Reading a minibinder's changes against a putative collagen-binding domain protein

What is the target? It is a putative collagen-binding domain-containing protein from Bacteria, and the sequence shown may be only one domain of it.

Target sequence: MRNNLGYTVSYANKMDLAKMTPKGGLSSTGYCLAQTPSVGAEYLVYAPNGGSFTVNLSATTRVLNVEWFDPSSGSTTSGGSVSGGSTQTFTPPFSGDAVLYLVDAAGHN

What does the site look like? It is mostly greasy, with some polar edges. The target's strands offer Y31, C32, L33, L44, Y46 and V99, its helices offer L5, T8, Y11 and A12, and a loop running through M15, L17, A18, M20, T21 and P22 forms one border. Exposed backbone near G24 and G30 adds places for hydrogen bonds.

What is the binder? It is a 69-residue helical minibinder, and its first helix supplies most of the contacts. F17 sits among the target's Y31, C32, L33, L44, V45 and Y46. Around it, L14 meets L33, I16 meets Y31 and Y46, A20 meets Y46, and V21 meets V99. Q13 hydrogen-bonds to the backbone of G30, A43 on helix 2 rests against A18, and F66 on helix 4 covers Y46.

Starting binder sequence: MKRVKDLSEEEKQLLIFALAVYGGGYEDDIEEMAKILREVLRANGLEEVADSSSDKELVKEARELFKNQ

Predicted complex (target, then binder):
Amino acid sequence: MRNNLGYTVSYANKMDLAKMTPKGGLSSTGYCLAQTPSVGAEYLVYAPNGGSFTVNLSATTRVLNVEWFDPSSGSTTSGGSVSGGSTQTFTPPFSGDAVLYLVDAAGHN
Amino acid sequence: MKRVKDLSEEEKQLLIFALAVYGGGYEDDIEEMAKILREVLRANGLEEVADSSSDKELVKEARELFKNQ
């Protein structure tokens, strides 16, 4: 069971890391992978110290779904959604390091 | 030849994310962790790094990179 925690992070397995590129300057954490077409944008952000951080979402004006991944537990939590178009502040709903996944699901359907 | 330490800072982020997402689930499974790291590297055109070392060496190098962040 624990050896397969990677498969419980289904969005991480579906994001096709080959198409995302390092864009650390988009995040106050310095750790960001993204692909930012006007439709179908994706962002993956790593916060090694946890806590609140910013992400520059100006490359898209669309609504992005928010998912949190807690590396310590392997748990995911929905964060609802946010609109792009500006720099936004995100606060992980748990302590410790955190992964944020933002996706414009419309471009992926 | 080309190893994890030789990656650019942008390229190193790929491994940091792989460990952030998968590392806790495969803490005791060196072979599976190495498979994941190689898949990420190959998908990004970094096959030379993916194929340059053993499972143990690759995972050790990636974990050291992650630990120093």
């Amino acid at each position: 069971m624990r050896n397969n925690l990677g498969y419980t992070v289904s969005y991480a397995n579906k994001m096709d890391l080959a198409k995302m590129t390092p864009k650390g300057g988009l995040s106050s954490t310095g750790y960001c992978l993204a692909q930012t077409p006007s439709v179908g944008a994706e962002y993956l952000v790593y916060a090694p110290n946890g806590g609140s951080f910013t992400v520059n979402l100006s490359a898209t004006t669309r609504v992005l779904n928010v998912e949190w991944f807690d590396p310590s537990s392997g748990s995911t939590t929905s964060g609802g959604s946010v609109s792009g178009g500006s720099t936004q502040t995100f606060t992980p709903p748990f302590s410790g390091d955190a992964v944020l996944y933002l996706v414009d699901a419309a471009g992926h359907n | 030849m080309k190893r994890v330490k030789d990656l650019s800072e942008e390229e190193k982020q790929l491994l940091i994310f792989a460990l952030a997402v998968y590392g806790g689930g495969y803490e005791d499974d060196i072979e599976e962790m190495a498979k994941i790291l190689r898949e990420v590297l190959r998908a990004n055109g970094l096959e030379e790094v993916a194929d340059s070392s053993s499972d143990k060496e690759l995972v050790k190098e990636a974990r050291e990179l992650f630990k120093n962040q």

How far can the answers be trusted? The structures and the outcomes alike are computed, not measured; they are likely, but no experiment has confirmed them. Each variant is compared with the template, meaning the best design so far.

What happens when the starting binder takes E10A and F17R together, one at the edge of helix 1 and one at its center?

Prediction: The pair is computed to be unfavorable, and the template stays as it is. In the template, E10 lies against the target's P22 and F17 fills the greasy patch from Y31 to Y46. In the variant neither new residue has a reliably placed contact. A likely reason is that arginine brings charge into a nonpolar pocket, though the two changes are not separated.

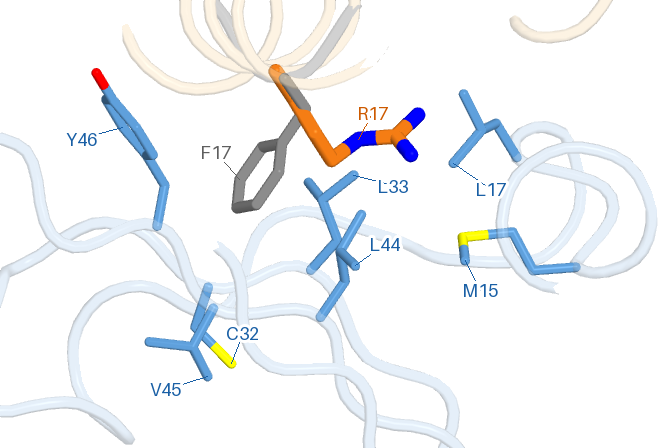
F17R laid onto the earlier design's pose, with the old side chain gray, the new one orange and the target's residues blue, including L33, L44 and Y46. The close-ups each come from a single predicted structure, whose polar contacts are dashed; only those that persist from model to model count as bonds in the text.

What if the same two binder positions become E10D and F17L instead?

Prediction: This variant ranks higher, and both changes enter the template. L17 still touches the target's Y31, L33, L44 and Y46, though it gives up C32 and V45, while D10 only grazes P22. The binder's own V40 now also reaches the target's L17. Leucine is smaller than phenylalanine but just as nonpolar, which probably suits this pocket; the share owed to E10D is unknown.

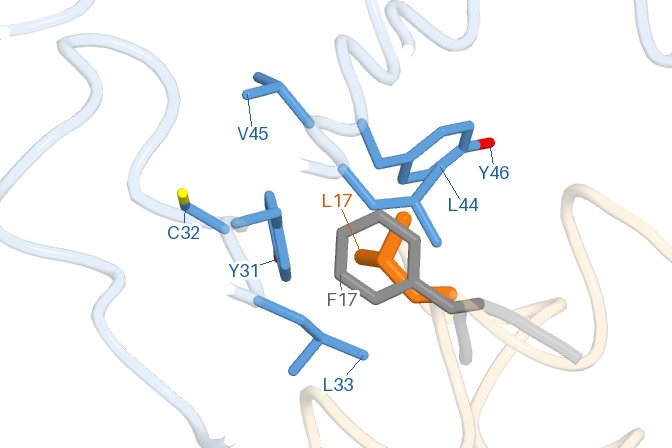
F17L beside target residues Y31, C32, L33, L44, V45 and Y46.

Can helix 1 of the binder be reshaped by L14S, I16W, A20G and V21F at once?

Prediction: The set is strongly disfavored by the calculation, so none of it is kept. In the template, L14 touches the target's P22 and L33, I16 touches Y31 and Y46, A20 touches Y46, and V21 touches L44. None of the four replacements keeps a dependable contact. The set mixes lost greasy surface with added bulk, and either could be at fault.

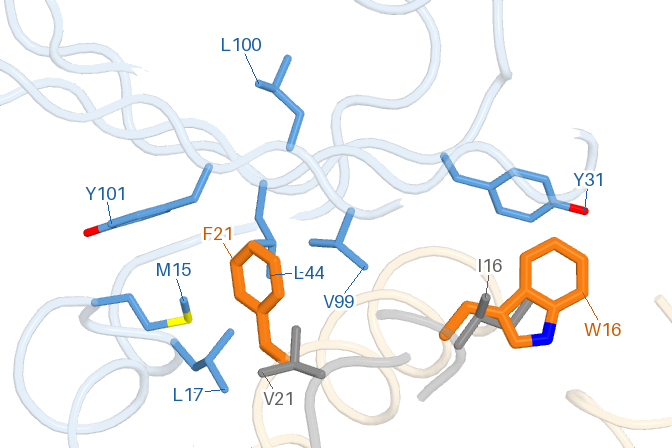
V21F and I16W laid onto the earlier design's pose, near target residues M15, Y31, L44 and V99.

What does the single change E39K do on the binder's helix 2?

Prediction: It is predicted to be advantageous, and K39 joins the template. E39 has no lasting contact with the target, whereas K39 makes a light one with A18. Lysine's longer side chain may help it reach the loop, but so slight a contact explains the gain only in part.

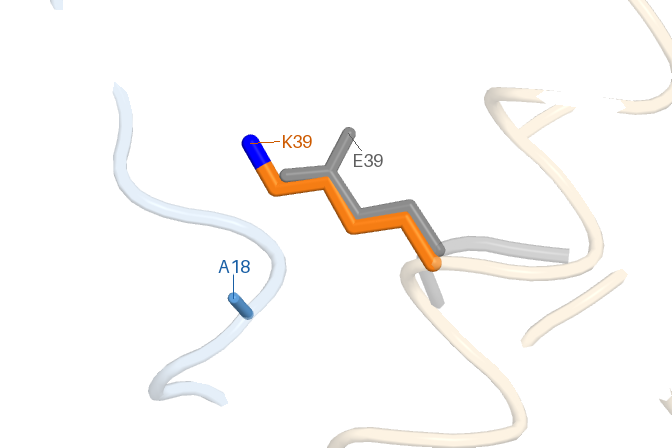
E39K beside target residue A18.

Does the binder accept D10N, Q13E, L14Y and Q69R together?

Prediction: No, the combination is computed to be highly unfavorable, and the template is unchanged. Before the changes, Q13 sits against the target's P22 and Y31 and hydrogen-bonds to the backbone of G24 and C32, L14 covers P22 and L33, and Q69 hydrogen-bonds to Y31. Afterwards none of these contacts can be placed with confidence. Q13E adds a negative charge and L14Y adds bulk, so both are suspects, but the variant cannot tell them apart.

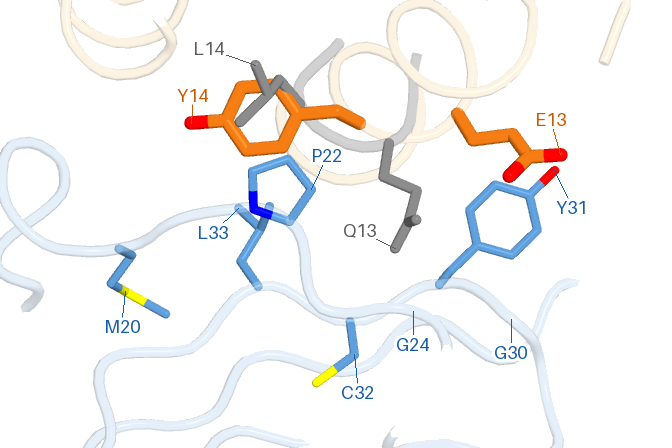
Q13E and L14Y near target residues P22, G24, Y31, C32 and L33.

What follows from pairing E27V, in a loop of the binder, with F66K on helix 4?

Prediction: The pair ranks far lower than the template and is dropped. V27 gains a contact with the target's L5, where E27 had none that lasts. K66, however, keeps only a faint touch on Y46, which F66 had covered well. Swapping an aromatic ring for a charged chain beside a tyrosine is a plausible part of the loss.

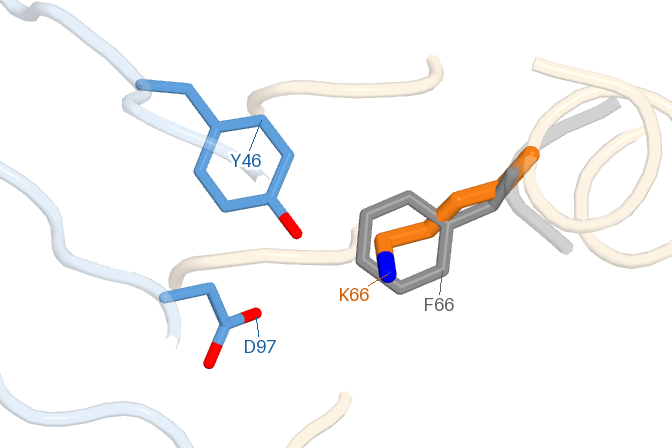
F66K beside target residues Y46 and D97.

And if the binder carries E27V alone?

Prediction: The single change is still predicted to be severely damaging, so E27 stays. This is puzzling from the contacts, because V27 meets the target's L5, and Q13, V21 and Y26 of the binder pick up contacts with G30, M15 and S72. Nothing in that list accounts for the drop. The gain of a greasy contact is evidently no guarantee of a better predicted design.

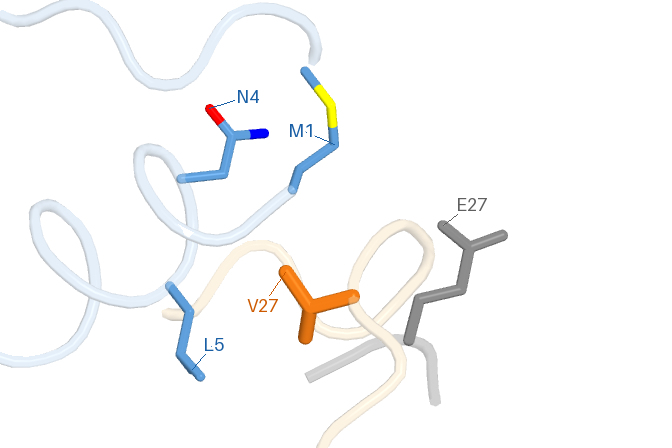
E27V beside target residues M1, N4 and L5.

And F66K alone on the binder?

Prediction: It is disfavored by the calculation, though less heavily than E27V, and F66 is retained. K66 still lies against the target's Y46 and even gains a hydrogen bond to it, yet the variant falls behind. The likely reason is that lysine gives up the broad aromatic surface that phenylalanine offers to Y46.

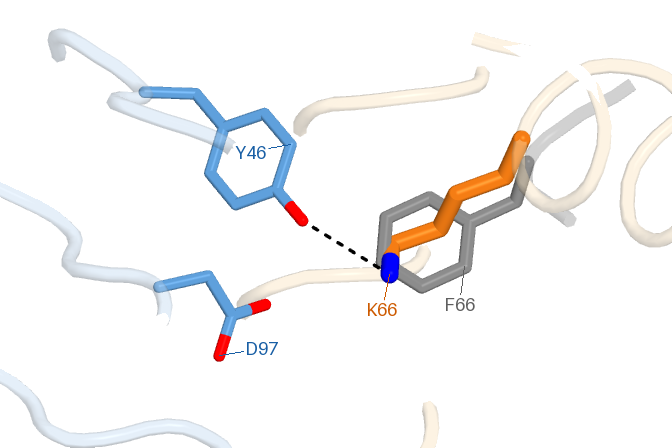
F66K, as a single change, beside target residues Y46 and D97.

How does the binder fare with A20S and V21W, neighbors on helix 1?

Prediction: The two together are computed to be very unfavorable, and neither is adopted. A20 sits against the target's Y46, and V21 against Y11 and L44; both contacts lose their reliable placement. Tryptophan is much larger than valine and may not fit the space, while serine is a small but more polar stand-in for alanine. Their shares cannot be divided.

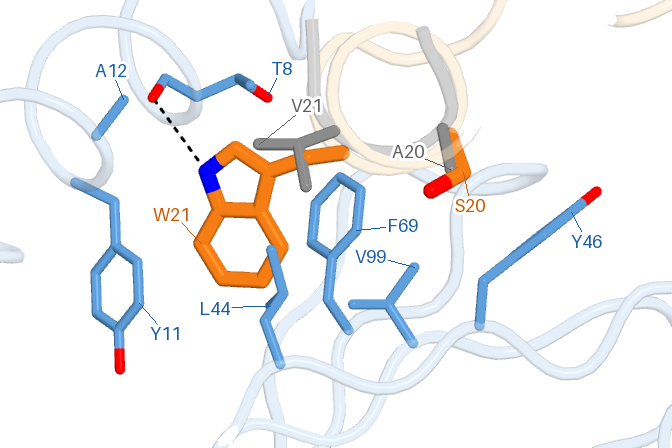
V21W and A20S near target residues Y11, L44, Y46 and V99.

Would Q13M, V40I, A43E and F66L, spread over three helices of the binder, improve matters?

Prediction: They rank far lower as a group, and the template holds. It has Q13 hydrogen-bonding to the backbone of the target's G24 and C32, V40 against L17, A43 against A18 and F66 against Y46. All four positions lose any trustworthy contact. One probable cost is at position 13, since methionine's side chain cannot replace glutamine's hydrogen bonds.

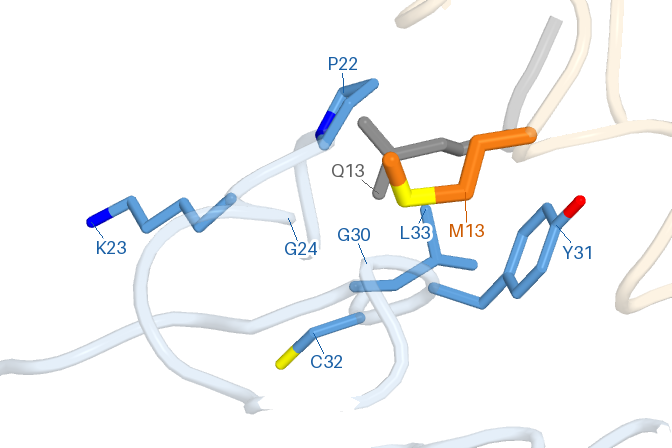
Q13M near target residues P22, G24, G30, Y31 and C32.

What about I16L, Y22L, E32K and A43T in the binder?

Prediction: This set too is predicted to be heavily damaging, and nothing from it carries forward. I16 normally touches the target's Y31 and Y46, Y22 touches T8, A12 and L17, and A43 touches A18, while E32 has no lasting contact. The variant has no dependable contact at any of the four. Y22L removes an aromatic ring, which may matter, but the blame remains shared.

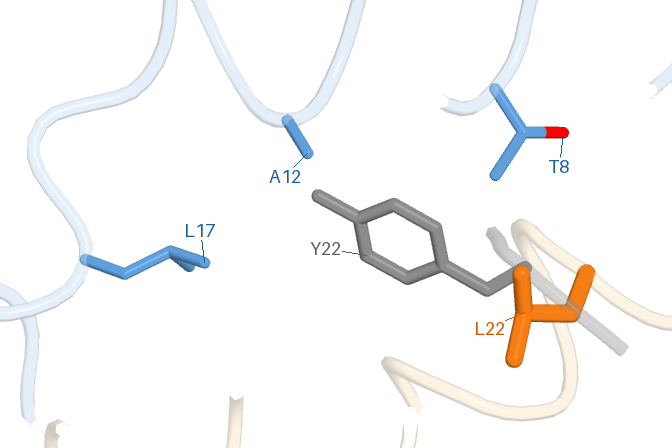
Y22L beside target residues T8, A12 and L17.

Can Q13K and L17I be combined on helix 1 of the binder?

Prediction: The pair is computed to be unfavorable, and the template keeps Q13 and L17. I17 holds on to the target's Y31, L33 and L44 and adds C32, but loses V45 and Y46. K13 hydrogen-bonds to the backbone of G30, while the bonds to G24 and C32 disappear along with the contact to P22. The shrunken hydrogen bonding at position 13 is a reasonable suspect, though not a proven one.

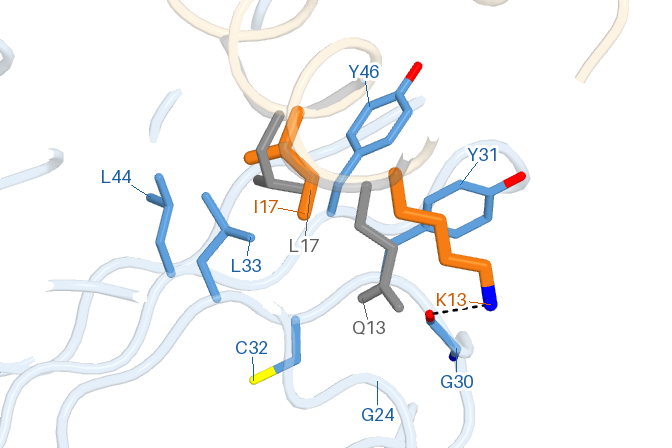
L17I and Q13K near target residues G24, G30, Y31, L33, L44 and Y46.

What if L17I comes instead with D10N, Y26L and V40L?

Prediction: This variant is favored by the calculation, and all four changes enter the template. N10 now rests against the target's P22, which D10 only grazed. I17 contacts Y31, C32, L33 and L44, and L40 keeps V40's place against the target's L17, where K39 joins it. There are losses as well: L26 no longer meets L5, and Q69 lets go of Y31. Removing the charge at position 10 may suit the nonpolar P22, but the gain belongs to the group.

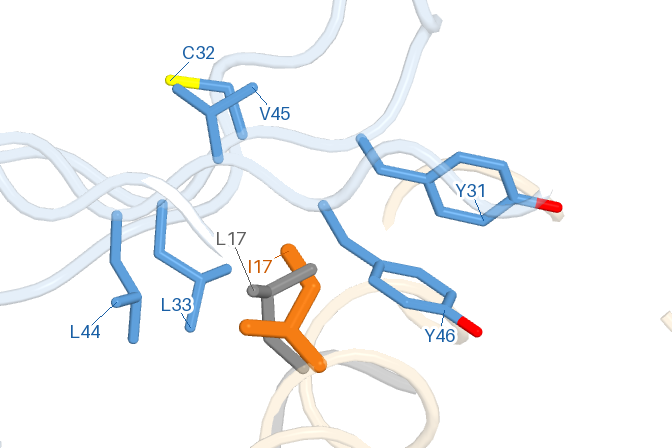
L17I beside target residues Y31, C32, L33, L44, V45 and Y46.

Does the new template tolerate L14E with L40I?

Prediction: It does not; the two changes are strongly disfavored, and both are left out. L14 covers the target's P22 and L33, and L40 lies against L17, but neither replacement has a contact that can be relied on. L14E is the more drastic change, since it sets a negative charge against greasy residues, and it probably weighs more.

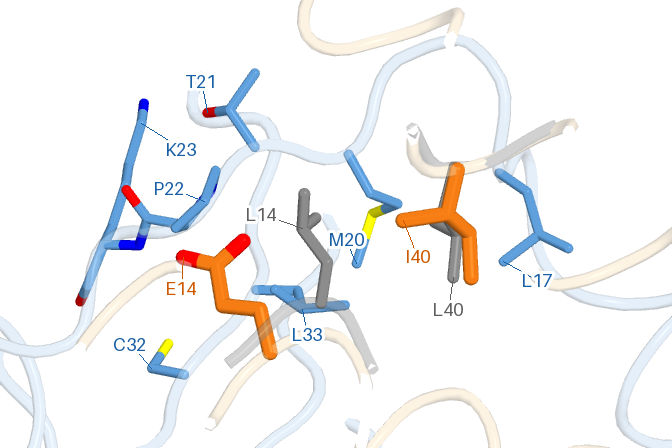
L14E and L40I laid onto the earlier design's pose, near target residues L17, P22 and L33.

How does the binder respond to L14Y, I17L, E27Q and I36N?

Prediction: It ranks far lower, and the template is unchanged. The contacts of L14 with the target's P22 and L33, and of I17 with Y31, C32, L33 and L44, are no longer reliably placed; I36 had only a light touch on L17, and E27 none. Leucine at 17 served an earlier template well, so the trouble more likely lies with the other changes, perhaps the bulkier L14Y.

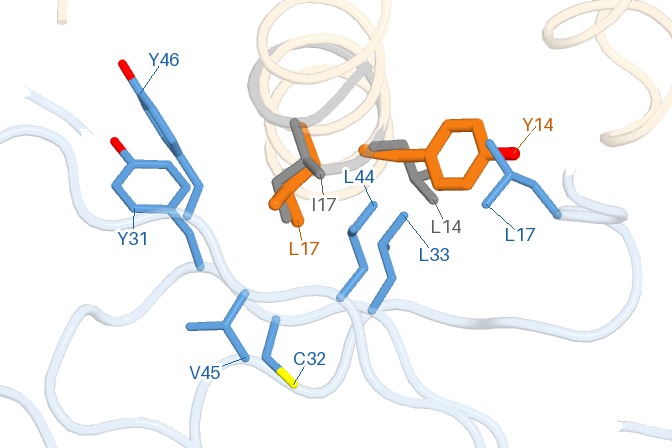
I17L and L14Y near target residues Y31, C32, L33, L44 and Y46.

Can larger or greasier side chains help, as in Q13L, A20W, K39W and A43Y?

Prediction: The combination is predicted to be severely damaging and is set aside. Q13's hydrogen bonds to the backbone of the target's G24 and C32, A20's contact with Y46, K39's with L17 and A43's with A18 all lose their dependable placement. Three of the changes bring in large aromatic rings, two of them in place of small alanines, so crowding is a fair guess.

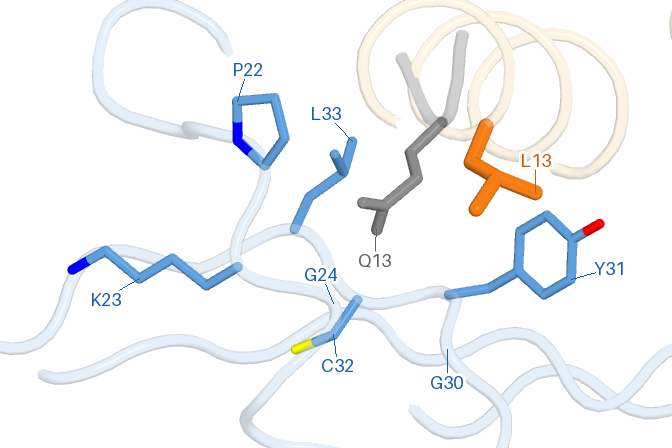
Q13L laid onto the earlier design's pose, near target residues P22, G24, G30, Y31 and C32.

And A20F alone, on helix 1 of the binder?

Prediction: This one change is computed to be highly unfavorable, and A20 remains. Alanine rests neatly against the target's Y46; phenylalanine there has no trustworthy contact. Because nothing else differs, the loss belongs to this change, and the most likely cause is that the ring is too big for the space.

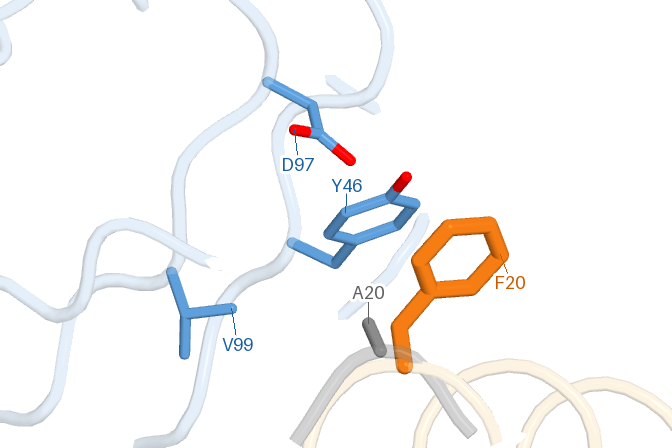
A20F beside target residues Y46, D97 and V99.

Which design comes out best? It is the template that holds N10, I17, L26, K39 and L40, and it is predicted to be far better than the starting binder.

Best binder sequence: MKRVKDLSENEKQLLIIALAVYGGGLEDDIEEMAKILRKLLRANGLEEVADSSSDKELVKEARELFKNQ

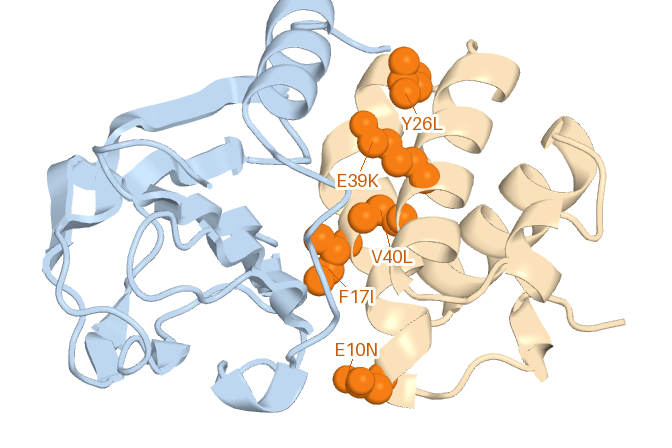
The whole final complex, with the target pale blue, the binder pale orange and the side chains that differ from the start shown as orange spheres.

What does this target want from a binder? The predictions favor a nonpolar helix 1 set against the target's strands. Position 17 is best filled by a mid-sized greasy residue: leucine and isoleucine both appear in improved designs, while arginine appears in a worse one. L14, against P22 and L33, and I16, against Y31 and Y46, are best left alone, since every variant that alters them does worse, though always in company with other changes.

Where does size matter most? At A20, beside Y46, the predictions favor a small residue. Phenylalanine fails there by itself, and glycine, serine and tryptophan all appear in losing groups. V21, near L44 and V99, also seems best kept, as phenylalanine and tryptophan both sit in failed combinations.

Where does polarity help? Q13 hydrogen-bonds to the backbone of G24 and C32, and glutamate, methionine, lysine and leucine all accompany losses there. N44, never varied, hydrogen-bonds to the backbone of M20 and looks worth keeping. At position 10, asparagine lies against P22 in the best design, though its own effect is not isolated.

What about the outer positions? The predictions favor lysine at 39, leucine at 40 against the target's L17, alanine at 43 against A18, and an aromatic ring at 66 over Y46. Of these, only the gain from E39K and the loss from F66K are seen in single changes. E27 is best kept too, although the contacts do not say why. Above all, the predictions warn against charge in the greasy center, bulk at A20, and trading away Q13's hydrogen bonds.